Interviewer: How does a binder cover exposed hydrophobic side chains while also satisfying the charges beside them? That is the problem posed by a helical site on the RyR domain containing protein from Olleya phage Harreka_1.

The target is: MEKLEQIAKTCHAVHRAYCLQAGIKTQPEWDEVKTEHKLTVFSTIEKILSGEIKTQAQSHKNFVSFKKSNGWEYGVNYSVDLKTNPRLVENFEHLHLEDRIKESVFLECVKSFIN

The starting minibinder, 73 residues long, is: MSKKERKELEALKKRQIKMLLKVKKSALGEKKKEIKEEGKKKSKKKVEEMIKEADKRYARIFKGAIEVVEKAN

The predicted pose of the binder on its target:
């Protein structure tokens, strides 16, 4: 539990640093992240550590499945009101490169705690 | 922080920096592939300029991310 939060804090900070430097949409600092989002992050980390998620494509599939189960769908524009997000493409390879790199940074950061 | 905890933190930071450099190398490789595909309609000199720009951009981005790792407690 404490170790899980340590992993989440570190990987969130690294992921956030990448996004800030890359000039793309950036999450707030960990202490400002909503509890329901933190729980999602913990769940994702657990799946990575157990081996359920091994690759960037698997991590993306997990994200898409989660968003679709919450009523989100693909849309050309991001919209909270319409629950549309252009990242909700089925094939990881169809994501723009910066979105793929962002997922790789988080995934590989979590994996670094295993090795 | 105990001596043992400090050594563990330093080992963790080393692994994370190694991870970030690996991701940078992979990302840059993919970006260069994109540039060459887009560059089929452009001069060789323009493609070389775009590659140099990508090298500089990713170096800056990942340097910033590594600095966050180095400053973590």
């Amino acid at each position: 539990m404490e170790k899980l939060e340590q992993i989440a804090k570190t990987c969130h900070a690294v992921h956030r640093a990448y996004c800030l430097q890359a000039g793309i949409k950036t999450q707030p600092e960990w202490d400002e992240v909503k509890t329901e989002h933190k729980l999602t992050v913990f769940s994702t980390i657990e799946k990575i550590l157990s081996g359920e998620i091994k690759t960037q494509a698997q991590s993306h599939k997990n994200f898409v499945s989660f968003k679709k189960s919450n009523g989100w769908e693909y849309g050309v524009n991001y919209s909270v009101d319409l629950k549309t997000n252009p990242r909700l493409v089925e094939n990881f390879e169809h994501l723009h490169l910066e979105d793929r790199i962002k997922e790789s940074v988080f995934l590989e950061c979590v994996k670094s705690f295993i090795n | 922080m105990s001596k043992k905890e400090r050594k563990e933190l330093e080992a963790l930071k080393k692994r994370q920096i190694k991870m970030l450099l690996k991701v940078k190398k992979s990302a840059l490789g993919e970006k260069k592939k994109e540039i060459k595909e887009e560059g089929k309609k452009k001069s060789k000199k323009k493609v070389e300029e775009m590659i140099k720009e990508a090298d500089k951009r990713y170096a800056r981005i990942f340097k910033g991310a590594i600095e966050v790792v180095e400053k973590a407690n």

Designer: All structures and effects here come from computation, with nothing measured by experiment. Each round alters the incumbent, the best design so far. Substituted positions are always the binder's, and the residues they touch are the target's.

Interviewer: We begin with K to I at position 31, in the first helix.

Designer: K31 rests against target L97. The variant is expected to be a far weaker binder. It cannot be placed reliably on the target, so a hydrophobic partner apparently does not guarantee that a branched side chain can replace flexible lysine.

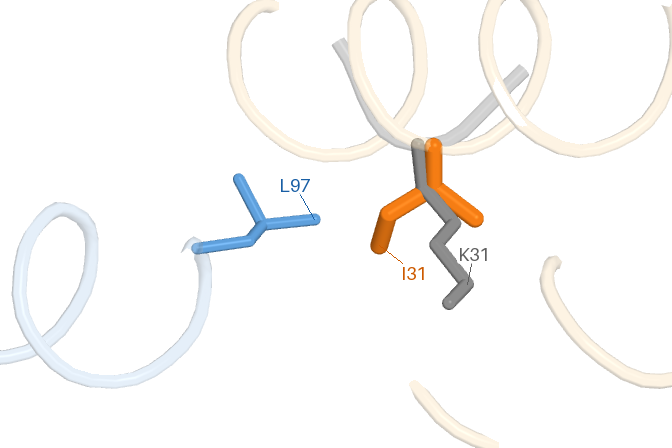
K to I at position 31 beside target L97, with the old side chain gray, the new one orange and target residues blue. The close-ups each come from a single predicted structure, whose polar contacts are dashed; the discussion ignores those that don't recur across predictions.

Interviewer: What about R to Q at position 57, in the second helix?

Designer: R57 forms a salt bridge with target E98 and a hydrogen bond to the A22 backbone. The calculation strongly disfavors the change. Q57 holds no lasting contact, and binder R15 and R60 lose contacts too. Glutamine probably lacks the necessary reach and charge.

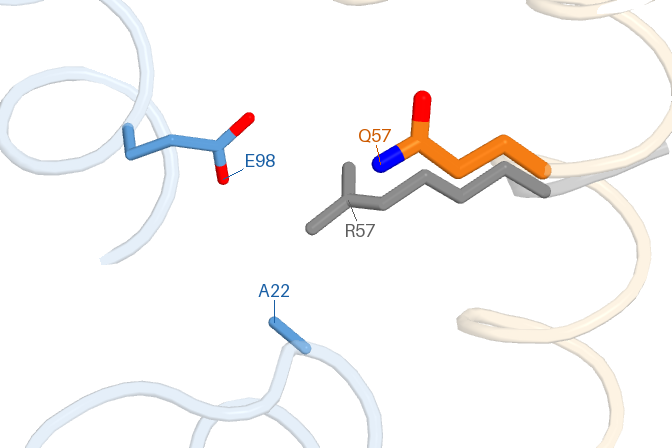
R to Q at position 57, with target A22 and E98.

Interviewer: And E to I at position 34?

Designer: E34, in the first helix, also lies against target L97. Much weaker binding is expected. No dependable complex emerges, so the contacts offer no explanation.

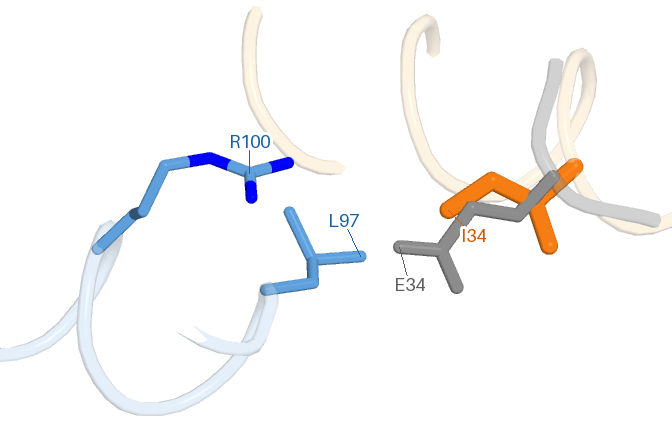
E to I at position 34, with target L97 and R100.

Interviewer: Next come V to N at position 23, R to K at 57, Y to N at 58 and G to N at 64.

Designer: V23 touches target E108, R57 links A22 and E98, Y58 bonds to E98 and covers I101, and G64 grazes Q21. This set is heavily disfavored. Its placement is uncertain, though altering both partners of E98 may contribute.

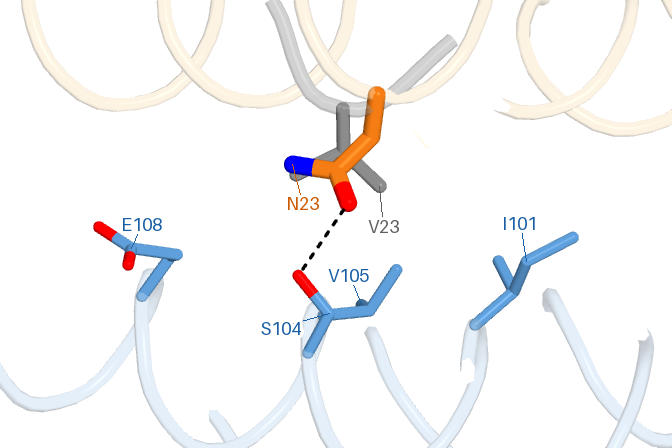
V to N at position 23, with target I101, S104, V105 and E108.

Interviewer: What happens with M to A at position 19?

Designer: M19, in the first helix, presses against target E108 and C109. The variant is expected to be a stronger binder and becomes the incumbent. A19 only skims E108, but binder Q16 gains contact with target S112, and V23 with S104. Meanwhile binder R60 loses its bond to Q21, and V68 its contact with A17. Removing bulk may let the first helix settle closer.

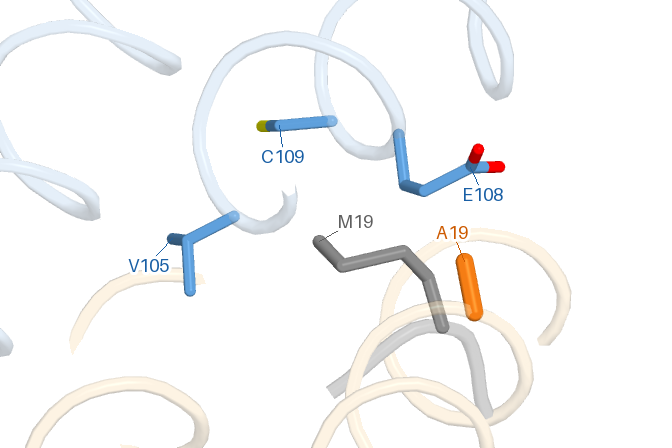
M to A at position 19, with target V105, E108 and C109.

Interviewer: Now K to E at position 3, Q to E at 16, M to E at 50 and A to D at 59?

Designer: Only Q16 consistently meets the target, at S112 and F113. The calculation disfavors this by a wide margin, leaving no trustworthy arrangement. A charge beside F113 could be costly, as could changes to the binder's own fold.

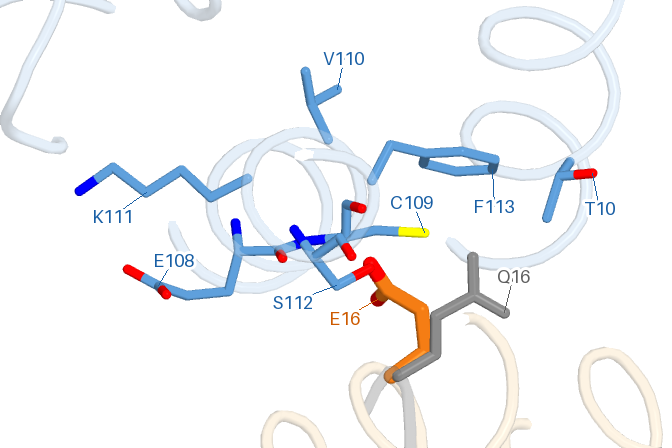
Q to E at position 16, overlaid on the earlier pose, near target C109, S112 and F113.

Interviewer: Consider R to I at position 15, A to K at 19, V to F at 23 and F to Y at 62.

Designer: R15 bonds to the target's S112 backbone and touches N115, A19 skims E108, V23 meets S104 and E108, and F62 covers Y18 and V105. A far weaker binder is expected. The complex is unresolved, but added bulk at 19 and 23 might crowd it.

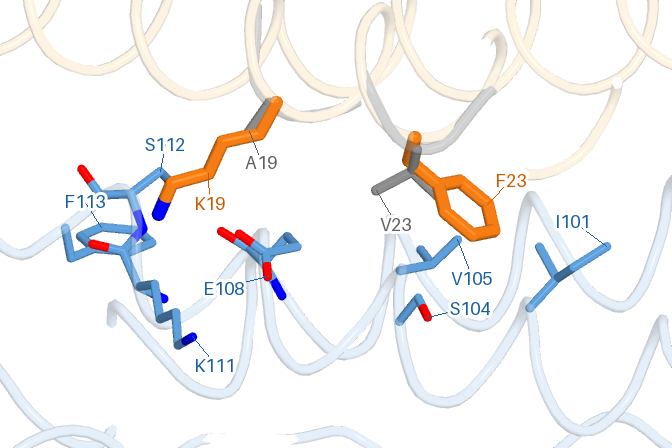
V to F at position 23 and A to K at 19, overlaid on the earlier pose, near target S104, V105 and E108.

Interviewer: How about V to L at position 23, E to Y at 34, R to Y at 57 and F to I at 62?

Designer: V23 contacts target S104 and E108, E34 meets L97, R57 holds A22 and E98, and F62 covers Y18 and V105. The combination is strongly disfavored, with no reliable docking. Positions 34 and 57 are each sensitive alone, so several causes are plausible.

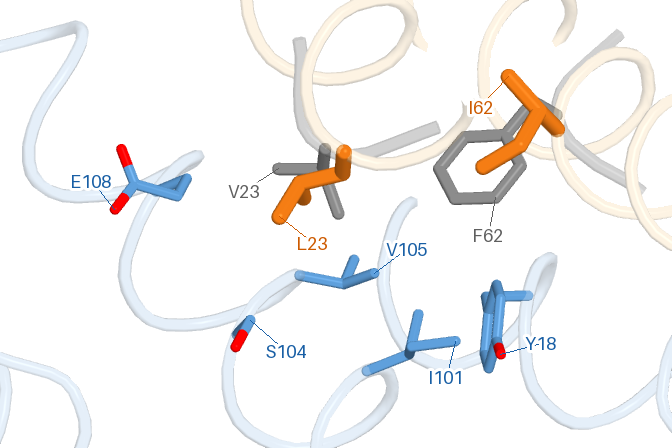
V to L at position 23 and F to I at 62, with target Y18, V105 and E108.

Interviewer: What does A to V at position 72 do?

Designer: A72, in the terminal loop, has no regular target partner. Predicted binding is about unchanged, so the incumbent stays. V72 reaches target T10 and binder R60 regains its bond to the Q21 backbone, but these contacts seem to add little.

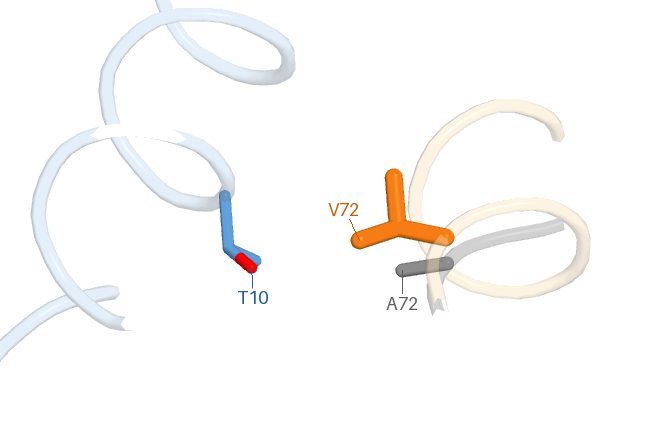
A to V at position 72, with target T10.

Interviewer: Then L to M at position 12, R to A at 15, Q to E at 16 and E to Q at 30?

Designer: L12, R15 and Q16 together cover target S112, F113 and N115, while E30 touches L97 and pairs with R100. This is expected to bind much more weakly. Its geometry is uncertain, though A15 cannot make arginine's hydrogen bond, nor Q30 a salt bridge.

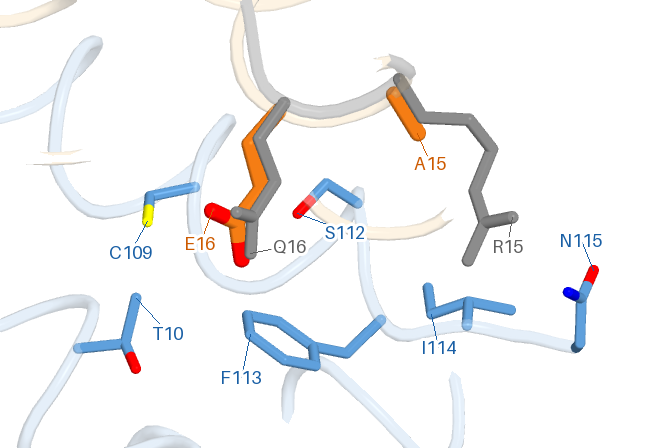
Q to E at position 16 and R to A at 15, with target S112, F113 and N115.

Interviewer: Take A to S at position 27, E to P at 30, F to Y at 62 and A to R at 65.

Designer: A27 meets target I101, E30 meets L97 and R100, F62 covers Y18 and V105, and A65 grazes V14 and A17. The calculation heavily disfavors the set and finds no convincing fit. Proline may disrupt the helix, and arginine may lack room.

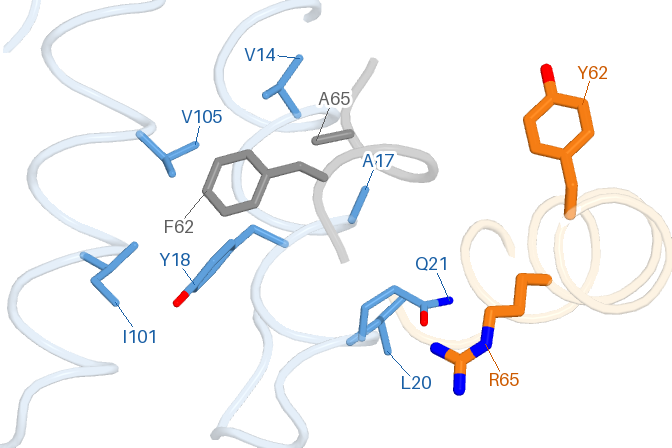
A to R at position 65 and F to Y at 62, overlaid on the earlier pose, near target V14, A17, Y18 and V105.

Interviewer: And L to I at position 12?

Designer: L12, in the first helix, leans on target F113. The calculation has no clear preference, and the incumbent stands. I12 keeps that contact, binder R15 settles against S112, and Q16 bonds to the C109 backbone. Either isomer seems able to cover the ring.

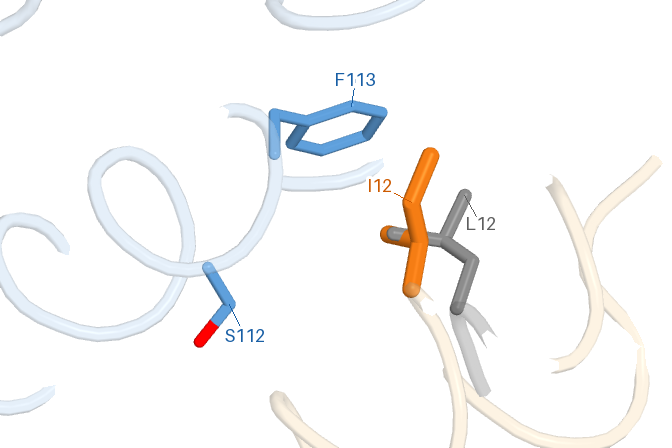
L to I at position 12, with target S112 and F113.

Interviewer: What of L to V at position 20, K to I at 31, Y to W at 58 and A to H at 72?

Designer: Binder L20 touches target V14, K31 touches L97, Y58 engages E98 and I101, and A72 is free. Expected binding is far weaker, with no credible complex. I31 is damaging alone and might suffice here.

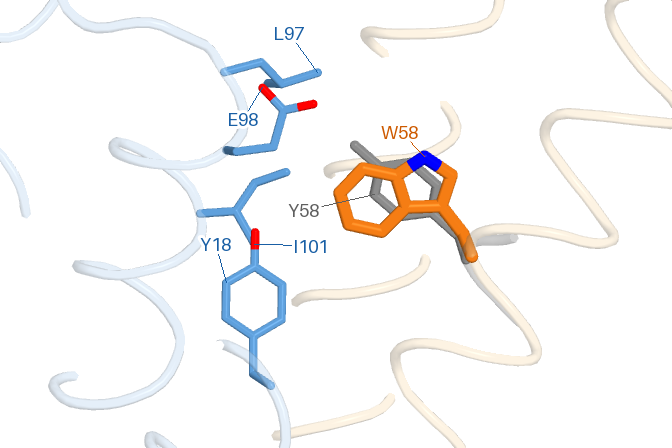
Y to W at position 58, with target Y18, L97, E98 and I101.

Interviewer: This round has Q to Y at position 16, E to D at 30, G to L at 64 and V to L at 68.

Designer: Q16 meets target S112 and F113, E30 meets L97 and R100, G64 brushes A17, and V68 covers A13 and V14. The result is sharply disfavored. Without a reliable structure, crowding by larger side chains and aspartate's shorter reach are only possibilities.

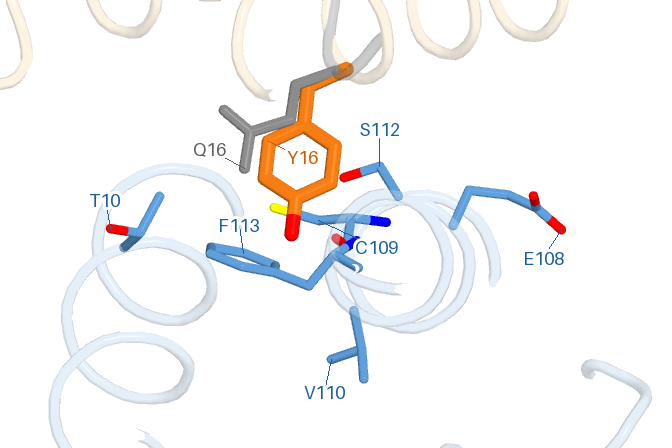
Q to Y at position 16, overlaid on the earlier pose, near target C109, S112 and F113.

Interviewer: Suppose R to L at position 15, I to Y at 61, V to K at 69 and N to Y at 73.

Designer: R15 holds target S112 and N115, I61 covers Y18, Q21 and A22, and V69 and N73 graze V14 and Q6 respectively. A much weaker binder is predicted. Y61 keeps isoleucine's partners and K69 meets T10 and V14, but L15 only brushes S112 and Y73 has no steady partner. Binder R57 loses both its polar links, and V68 leaves V14. The lost polar bonds probably outweigh the new packing.

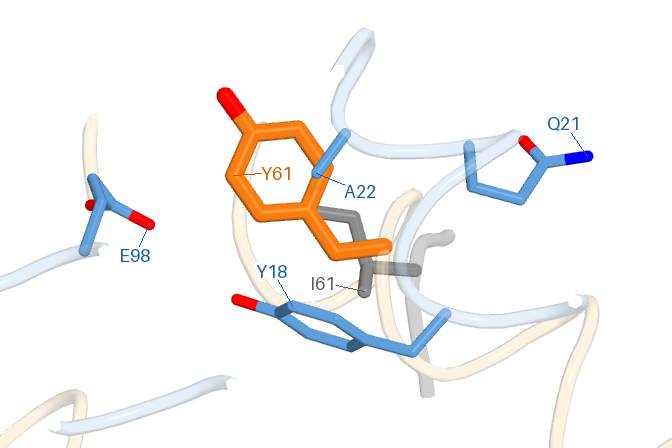
I to Y at position 61, with target Y18, Q21, A22 and E98.

Interviewer: Next, Q to F at position 16, L to M at 20, E to D at 30 and Y to F at 58.

Designer: Q16 meets target S112 and F113, binder L20 meets V14, E30 engages L97 and R100, and Y58 engages E98 and I101. The calculation strongly disfavors this. Placement is doubtful, though losing the hydroxyl that bonds to E98 could matter.

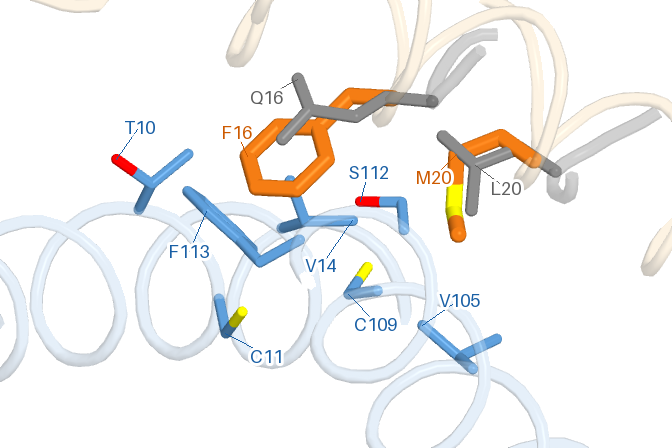
Q to F at position 16 and L to M at 20, with target V14, C109 and F113.

Interviewer: What about N to Y at position 73 alone?

Designer: The terminal N73 scarcely reaches target Q6. Expected binding stays about level, and the substitution is not kept. Y73 brushes T10 and F113, and binder Q16 gains a hydrogen bond to S112. The chain end may be too loosely engaged to matter.

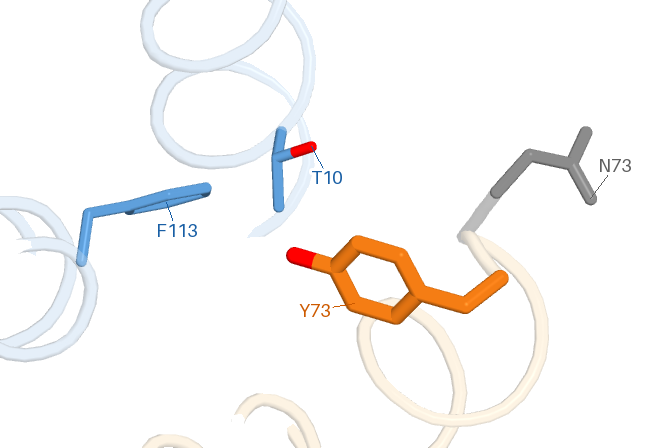
N to Y at position 73, with target T10 and F113.

Interviewer: Now Q to I at position 16, S to K at 26, A to G at 27 and A to V at 72?

Designer: Q16 meets target S112 and F113, A27 meets I101, and S26 and A72 have no steady partners. The calculation favors this set, making it the incumbent. I16 covers C109 as well as S112 and F113. K26 stays free, G27 skims L97 and I101, and V72 brushes T10. Binder R60 gains hydrogen bonds to Q21's backbone and side chain, and V68 regains A17. Isoleucine plausibly suits that largely nonpolar patch, but no variant isolates it, and V72 alone is neutral.

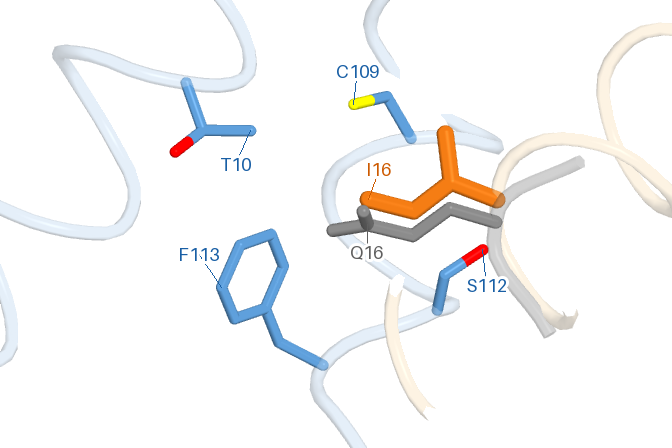
Q to I at position 16, with target T10, C109, S112 and F113.

Interviewer: And G to V at position 64?

Designer: G64, in the second helix, lightly touches target A17 and Q21. The change is neither favored nor disfavored, so glycine stays. V64 rests on Q21, but binder R60 loses its backbone bond there and V68 loses A17, perhaps cancelling the gain.

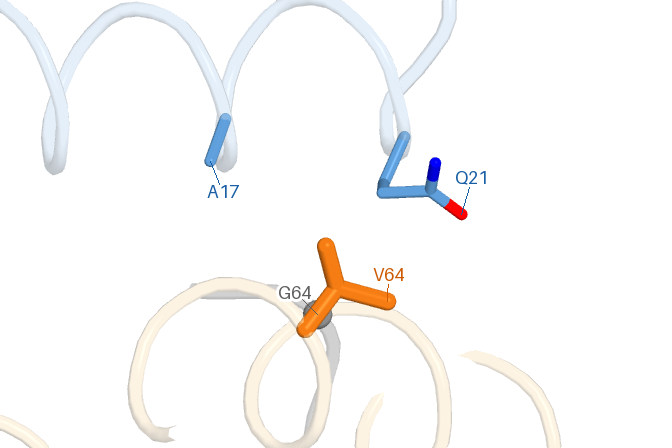
G to V at position 64, with target A17 and Q21.

Interviewer: Which design is best overall?

Designer: It carries M to A at position 19, Q to I at 16, S to K at 26, A to G at 27 and A to V at 72. It is expected to be a far stronger binder than the start, with a confidently modelled interface.

Its sequence is: MSKKERKELEALKKRIIKALLKVKKKGLGEKKKEIKEEGKKKSKKKVEEMIKEADKRYARIFKGAIEVVEKVN

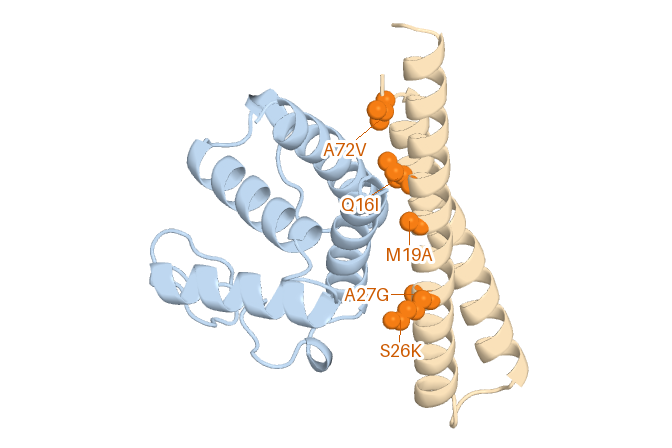
The whole final complex, target pale blue and binder pale orange, with side chains that differ from the start as orange spheres.

Interviewer: So what does this target want from a binder?

Designer: The predictions favor fitted hydrophobic packing with polar anchors beside it. On the first helix, that means L or I at 12 against target F113, a small residue at 19, and probably an aliphatic one at 16. Binder L20 covers target V14, and V23 meets S104 and E108. On the second helix, I61 and F62 gather around target Y18, while V68 covers A13, V14 and A17.

The best supported anchor is binder R57, long and positive, reaching target E98 and A22. The model also pairs binder E30 with R100, Y58 with E98, R15 with S112 and R60 with Q21, though none is tested alone.

The predictions argue against shortening and neutralizing R57, or replacing binder K31 or E34 with isoleucine merely because both touch target L97. Acidic or aromatic residues at 16, and replacements of V23, E30, Y58 or F62, also look best avoided, although that evidence comes only from combined substitutions.